The target was a translation elongation factor EFG/EF2 domain-containing protein from Verrucomicrobiota.

Target sequence: MKSYLDQWLHDVVGRQPAPMNATGVVEGIRDKPLGPRSDYARIIGDYEPASEFEAHCTAANRPELEADKYLDGAVLGLLDVLLTAEADPLRNVRLTIIEAETHPIHSSQMAFRWAGRDAAAKLLEAIKPKPRNTLPPTPNSPPSAPRG

Starting minibinder: GPKDFIEFLIKIMLLTAEIVVKKKLPKDKSKKIIQELKKAAEEVKEKNKEKIENATEEDLDSVIQEIMKEMKKKIKKILKNN

Computed backbone of the complex, before any changes:
């Protein structure tokens, strides 16, 4: 996945990847218990900076997730969101799925795609600069000029 | 296996092209172009069906580069015509 995705994005999109400087943990969940198409999938992923997009899985039930193509779903879901980030596509991230929950009936590749979308949305929110919630600069630090 | 990886990569290539179209074009025009992109991806899969089915670890990179070249050509033509 890694070198081909970067080659493809460079050739087709032509934009630089957004910088990534944070580490953390995110949860992605799809839980629609009612209606004609009940869905369930849950992932927990560690994220950290990387030189290119990487997706890994160390979850104990990895063989099940691979056999049913749930990991493929989760990765597609992550990319659905990371590549649509408002400024530039965020692709310099290593995400390692460390836990995943399935349902024998309601899990599917699409449910895991929704869970991946949710995890990436939470990742993007977690790494945003914190406007208006930060304290003002200290008296000894001049404010930085905004960039246009 | 090699076949599954190639098919997954084609899905990624289509996804990225759809994202570019949705960001650059009005909604009504983007819907038409996205259908053209989906058709192009299916045409590339069908044209390369034997290579994809029979891909090995040894020729995997060569098959992928050929498919990426075909996808790029079709996508650029679709975007240029619209």
């Amino acid at each position: 996945m890694k070198s081909y995705l970067d080659q493809w994005l460079h050739d087709v999109v032509g934009r630089q990847p957004a910088p990534m400087n944070a580490t953390g943990v995110v949860e992605g969940i799809r839980d629609k218990p009612l209606g004609p198409r009940s869905d369930y999938a849950r992932i927990i992923g560690d994220y950290e900076p990387a030189s290119e997009f990487e997706a890994h899985c160390t979850a104990a039930n990895r063989p099940e997730l691979e056999a049913d193509k749930y990991l493929d779903g989760a990765v597609l879901g992550l990319l659905d969101v990371l590549l649509t980030a408002e400024a530039d596509p965020l692709r310099n991230v290593r995400l390692t799925i460390i836990e995943a929950e399935t349902h024998p009936i309601h899990s599917s590749q699409m449910a895991f795609r929704w869970a991946g979308r949710d995890a990436a949305a939470k990742l993007l929110e977690a790494i945003k600069p914190k406007p208006r919630n930060t304290l003002p600069p200290t008296p000894n630090s001049p404010p930085s000029a905004p960039r246009g | 296996g090699p076949k599954d990886f190639i098919e997954f990569l084609i899905k990624i290539m289509l996804l990225t092209a759809e994202i570019v179209v949705k960001k650059k074009l009005p909604k009504d025009k983007s819907k038409k172009i996205i259908q053209e992109l989906k058709k192009a991806a299916e045409e590339v899969k069908e044209k390369n069906k034997e290579k994809i089915e029979n891909a090995t670890e040894e020729d995997l990179d060569s098959v992928i580069q050929e498919i990426m070249k075909e996808m790029k050509k079709k996508i650029k033509k679709i975007l240029k015509n619209n």

All structures and binding effects here were computed, and confirming them would take experiments.

## Mutant 1: T16V

T16, on binder helix 1, hydrogen-bonded to target W8 and lay against both W8 and L9. Versus the starting design, T16V was predicted to bind better, and it became the incumbent, the design on which further edits were made. Valine kept both neighbors without the hydrogen bond, while binder L15 gained target L76 and binder V20 lost target V13. This greasy patch probably suited a methyl group better than a hydroxyl.

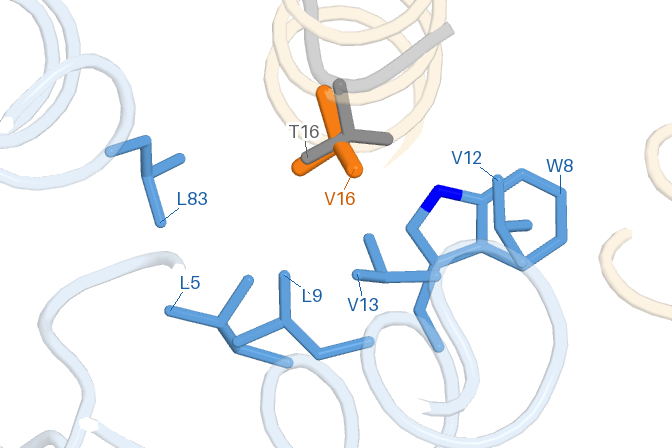
T16V near target W8, L9 and V13, with the old side chain gray, the new one orange and target residues blue. The close-ups each come from a single predicted structure, whose polar contacts are dashed; only those that persist from model to model count as bonds in the text.

## Mutant 2: K11Y

Binder K11, on helix 1, rested against target L76. The predicted effect of K11Y was unfavorable for binding, so the incumbent stayed. Tyrosine only grazed target L76, D80 and R113. A rigid ring may have fitted along the leucine less well than the flexible lysine chain.

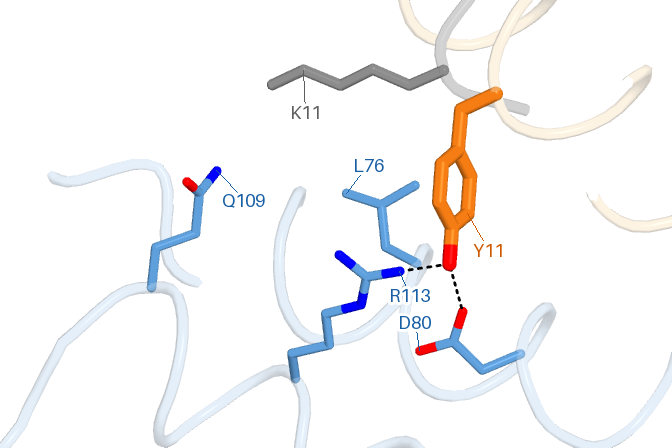
K11Y with target L76, D80, Q109 and R113.

## Mutant 3: F8R

F8, on binder helix 1, sat against target D72, V75 and L76. When placed in the incumbent, F8R shifted predicted binding sharply for the worse and was dropped. Arginine touched target M1 instead, and binder I12 lost target L79. A charged side chain was probably a poor replacement for a ring covering valine and leucine, even with an aspartate nearby.

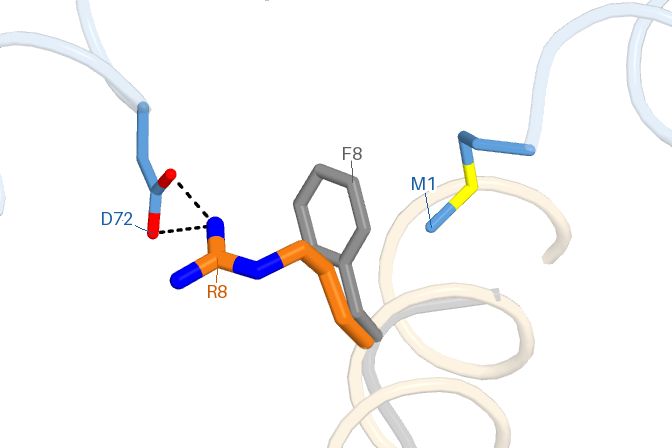
F8R near target M1 and D72, with the old binder overlaid on the new pose.

## Mutant 4: K23L

In the incumbent, K23 of helix 1 leaned on target T84. With K23L introduced, the modelled affinity held about steady, and the edit was not kept. Leucine found no lasting partner, and binder L15 lost target L79. The lysine contact apparently contributed little.

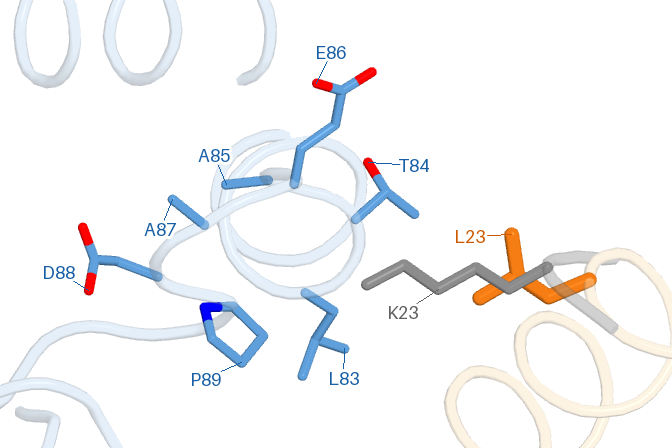
K23L beside target residues L83 through P89.

## Mutant 5: I19W+K23N+K72Y

On binder helix 1, I19 touched target L83 and T84, and K23 touched T84; on helix 3, K72 met target W8. As far as predicted binding went, I19W+K23N+K72Y was detrimental, and the incumbent stood.

Binder W19 kept its predecessor's partners, added target V13 and P89, and hydrogen-bonded to the L83 backbone. Binder N23 had no stable contact, Y72 lay against target W8 and D11, and binder L15 traded target L76 for D80. The added contacts did not explain the loss, and no single edit could be blamed.

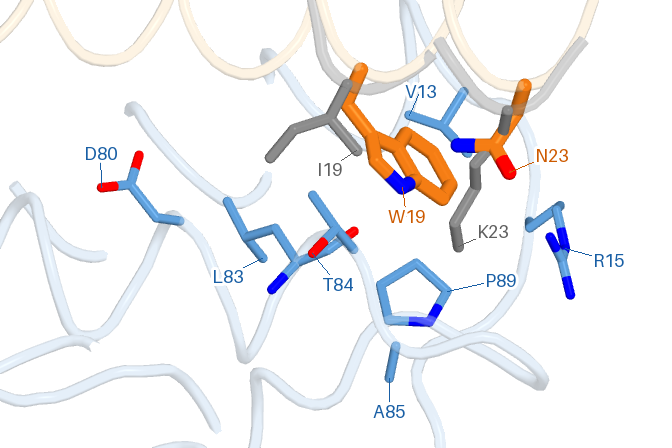
I19W and K23N with target V13, L83, T84 and P89.

## Mutant 6: L15Y

Binder L15, on helix 1, nestled against target L76 and L79. Binding was modelled for the L15Y mutant, and the result was a large loss relative to the incumbent, which stayed. Tyrosine gave up the leucines and merely brushed target D80 and R113. Its longer, polar-tipped ring probably could not settle into a spot that suited leucine.

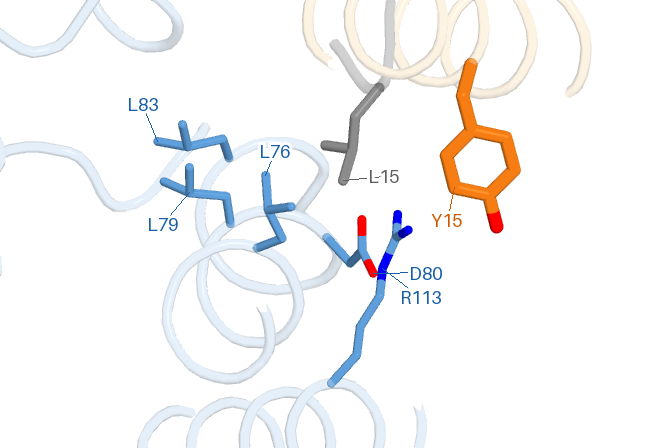
L15Y among target L76, L79, D80 and R113.

## Mutant 7: D61T

D61, on binder helix 3, hydrogen-bonded to target Y4. Versus the incumbent, D61T was predicted to bind worse and was set aside. Threonine still made that hydrogen bond, so the contacts alone did not account for the result. Losing a negative charge near target K2 was one possible cause.

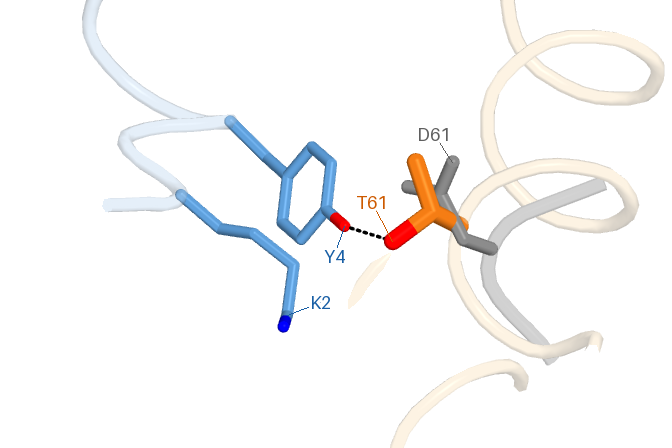
D61T with target K2 and Y4.

## Mutant 8: D61M

Methionine next replaced the same binder aspartate, the hydrogen-bond partner of target Y4. The computed effect of D61M was strongly unfavorable for binding, and the edit was discarded. Methionine only skimmed Y4, and binder Q65 lost its hydrogen bond to target Q7, although binder V20 regained target V13. Giving up hydrogen bonding as well as charge may explain why it fared worse than threonine.

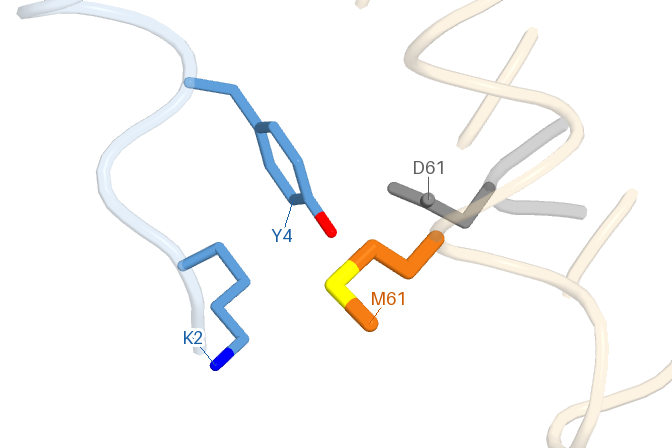
D61M beside target K2 and Y4.

## Mutant 9: L9M

Binder L9, on helix 1, also lay against target Y4. When placed in the incumbent, L9M left predicted binding about where it was, and leucine was retained. Methionine made the same contact, suggesting that either medium-sized hydrophobic side chain could serve beside this ring.

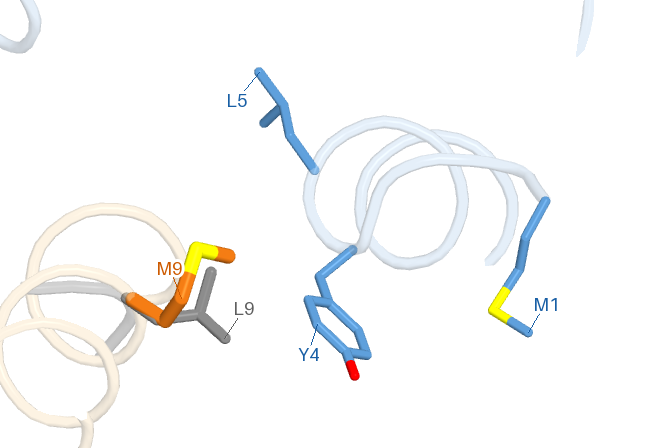
Binder edit L9M with target M1, Y4 and L5.

## Mutant 10: K23Q

This edit returned to binder K23, which rested on target T84. With K23Q introduced, the predicted affinity was essentially unchanged, as was the incumbent. Glutamine made only glancing contact with target L83 and T84. As with leucine, the result suggested that little depended on this side chain.

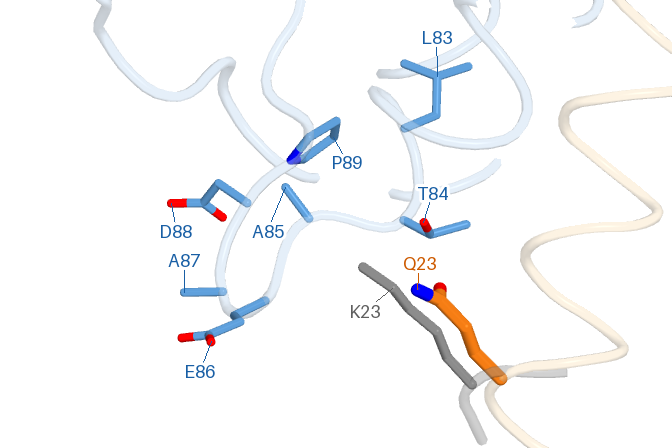
K23Q alongside target residues L83 through P89.

## Mutant 11: F8T

Threonine replaced binder F8, the ring covering target D72, V75 and L76. For predicted binding, F8T was highly detrimental, and it was not adopted. Threonine made no persistent contact, and binder K23 lost target T84. A new salt bridge between binder D61 and target K2 did not compensate. The small, polar residue probably left the hydrophobic patch uncovered.

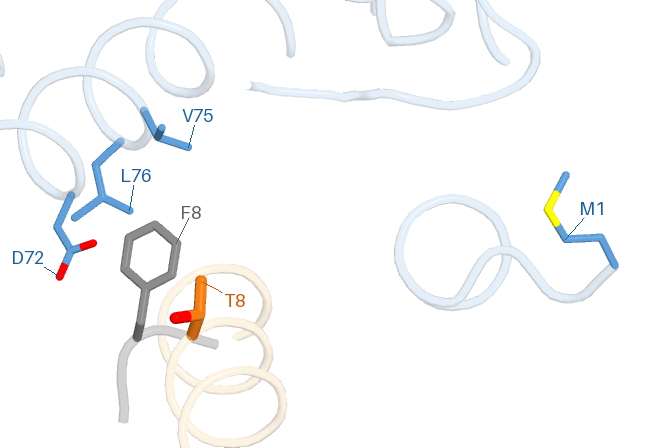
F8T with target M1, D72, V75 and L76.

## Mutant 12: V20H

Binder V20, on helix 1, scarcely reached target V12 and V13. When binding was computed for V20H, the result was a gain, and this mutant became the incumbent, carrying T16V with it. Histidine settled against target V13, while binder L15 lost target L76. The longer side chain likely closed a gap that valine had struggled to span.

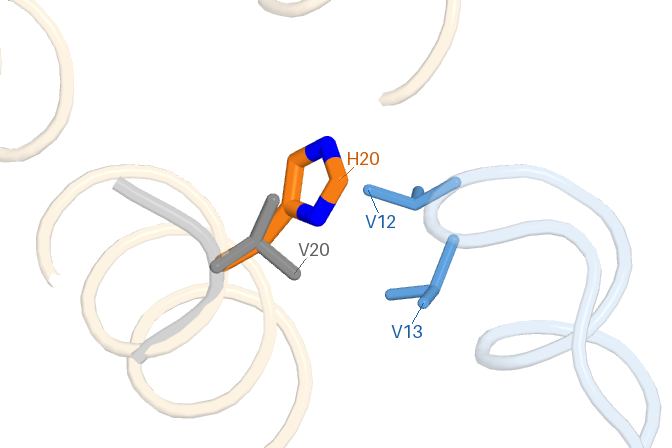
V20H next to target V12 and V13.

## Mutant 13: M13L+I33A+K76D

Binder M13, on helix 1, lay against target W8 and made a backbone hydrogen bond to it. I33, on binder helix 2, had no regular target contact, and K76, on helix 3, hydrogen-bonded to the backbone of target D11. Versus the incumbent, M13L+I33A+K76D was predicted to bind better, and all three edits were carried forward.

Binder L13 preserved the interactions with target W8, while A33 and D76 had no steady partner on the target. Binder H20 and K72 both gained contact with target V12, the histidine also hydrogen-bonding to its backbone. A closer fit around V12 may have helped, but the credit could not be assigned to any one edit.

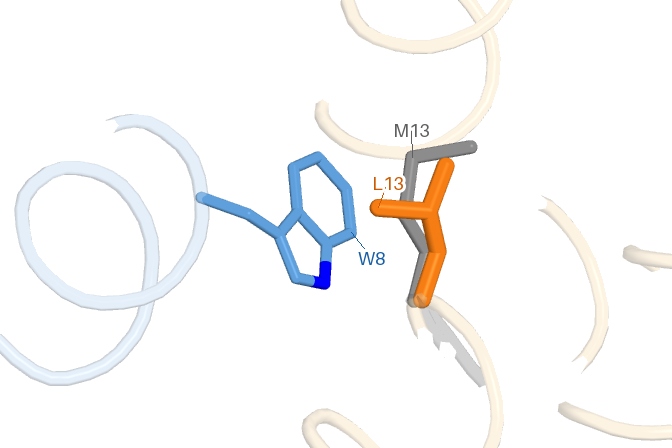
M13L beside target W8.

## Mutant 14: V16L+I19Y+I75W

Binder V16 touched target W8 and L9, binder I19 touched target L83 and T84, and I75, on binder helix 3, met target W8. The modelled effect of V16L+I19Y+I75W was very unfavorable for binding, and none of the edits was kept.

Binder L16 added target L83; Y19 lost L83, kept T84 and hydrogen-bonded to the target A85 backbone; W75 stayed on target W8. Meanwhile, binder L15 lost target L79 and binder H20 let go of target V12. Together, the larger side chains may have wedged neighboring contacts apart.

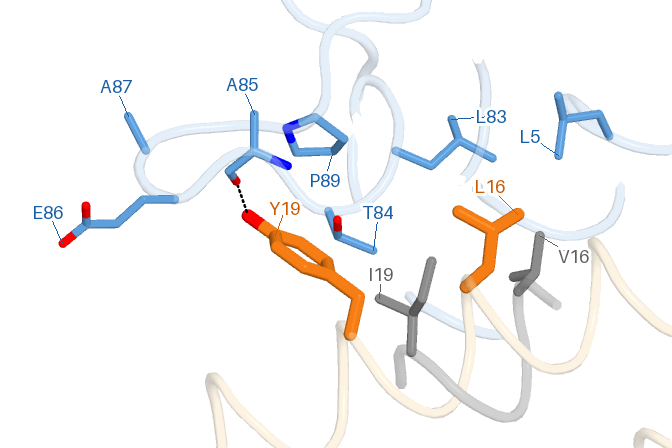
V16L and I19Y with target L5, L83, T84 and A85.

## Mutant 15: F8W

This edit enlarged the ring of binder F8, which contacted target D72, V75 and L76. When placed in the incumbent, F8W shifted predicted binding unfavorably, so phenylalanine stayed. Tryptophan held on to D72 and V75 but lost L76. Partial coverage of the patch may explain why it cost less than arginine or threonine.

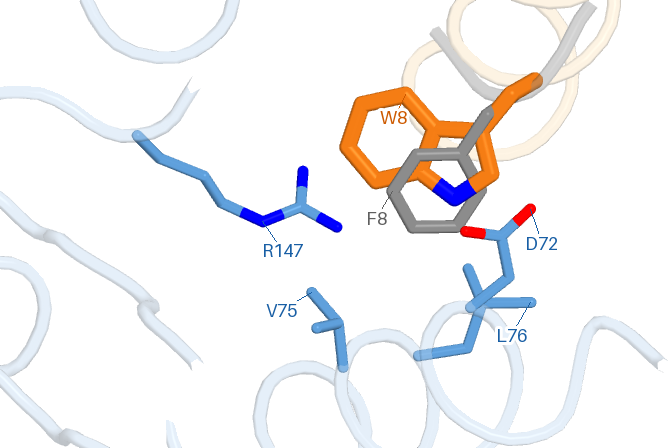
Binder edit F8W with target D72, V75, L76 and R147.

## Mutant 16: I19Q

Binder I19, against target L83 and T84, was now edited alone. With I19Q introduced, the expected affinity held roughly level, and the incumbent remained. Glutamine only lightly touched target D80, L83 and T84, suggesting that close hydrophobic contact was dispensable here.

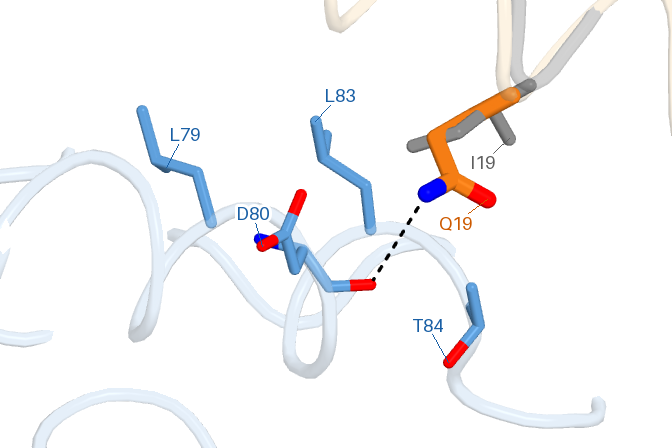
I19Q near target L79, D80, L83 and T84.

## Mutant 17: F8V

Valine took the place of binder F8 opposite target D72, V75 and L76. As far as computed binding went, F8V was severely detrimental and was dropped. Valine reached only D72. Hydrophobic character alone was apparently insufficient without the reach and shape of phenylalanine.

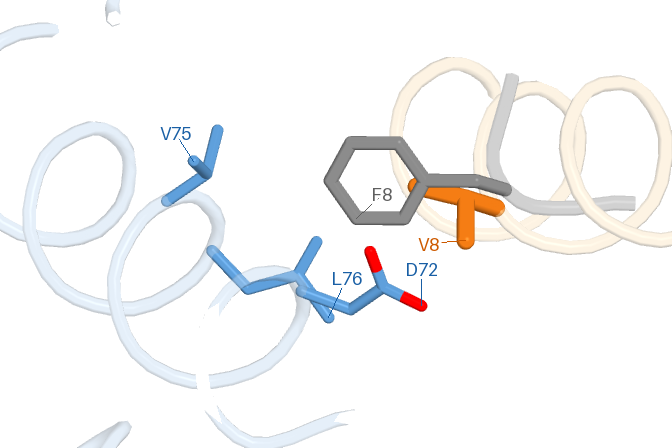
F8V with target D72, V75 and L76.

## Mutant 18: I12W+H20Y+I75M

Binder I12, on helix 1, touched target L79. Binder H20 lay against target V12 and V13 and hydrogen-bonded to the V12 backbone, and binder I75 met target W8. Binding was modelled for I12W+H20Y+I75M, and the result was a large loss relative to the incumbent, which was retained.

Binder W12 moved to target V75, Y20 kept the valines without the hydrogen bond, and M75 switched to target V12. Binder K23 gained target T84, but binder F8 lost its whole patch. The bulky tryptophan, one helical turn away, may have displaced F8, though no mutant isolated that edit.

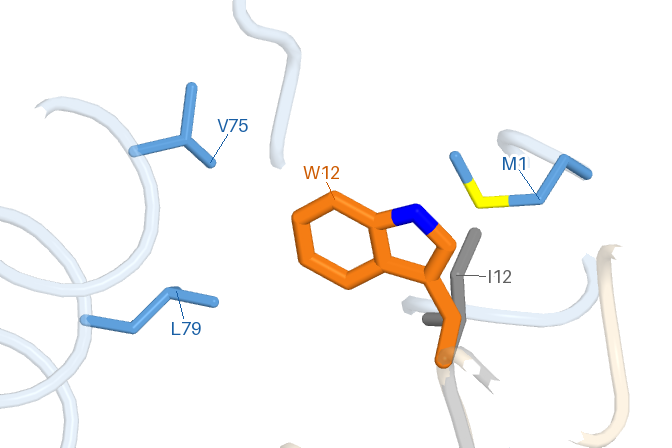
I12W near target M1, V75 and L79, with the old binder overlaid on the new pose.

## The resulting design

The best design overall was mutant 13, which carried M13L+T16V+V20H+I33A+K76D. It was predicted to bind far better than the start, and its interface was modelled with confidence.

Final sequence: GPKDFIEFLIKILLLVAEIHVKKKLPKDKSKKAIQELKKAAEEVKEKNKEKIENATEEDLDSVIQEIMKEMKKKIDKILKNN

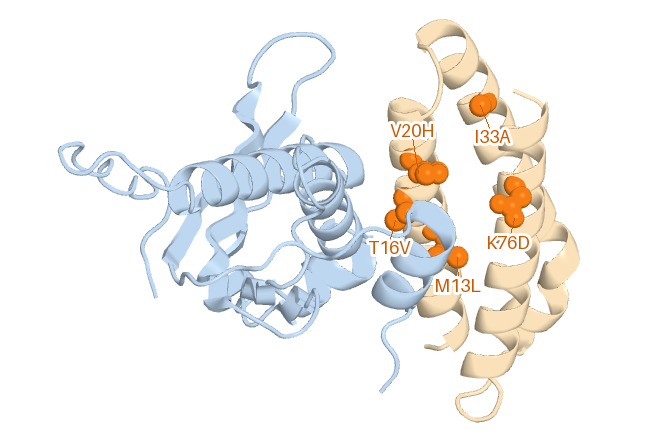
The final complex, with the target pale blue, the binder pale orange and side chains that differ from the start as orange spheres.

## What the predictions favored

The predictions favored closely fitted hydrophobic side chains along binder helix 1. Phenylalanine at position 8, against target D72, V75 and L76, outperformed every replacement tried. Leucine at 15, which joined binder I12 on target L79, was strongly preferred to tyrosine. Valine beat threonine at 16, beside target W8 and L9, and histidine beat valine at 20, beside target V12 and V13. Binder L13, M68, M71, K72 and I75 also surrounded target W8, though none was tested alone.

Among polar positions, the models preferred aspartate at binder 61, which in the final design hydrogen-bonded to target Y4 and formed a salt bridge with target K2, and lysine over tyrosine at 11. The binder tolerated methionine at 9, glutamine at 19, and leucine or glutamine at 23, without predicted gain.

The predictions argued against shrinking or charging binder position 8, removing the carboxylate at 61, and crowding the interface with large rings. Every mutant that introduced tyrosine or tryptophan, alone or with other edits, was predicted to bind worse, even when it added contacts.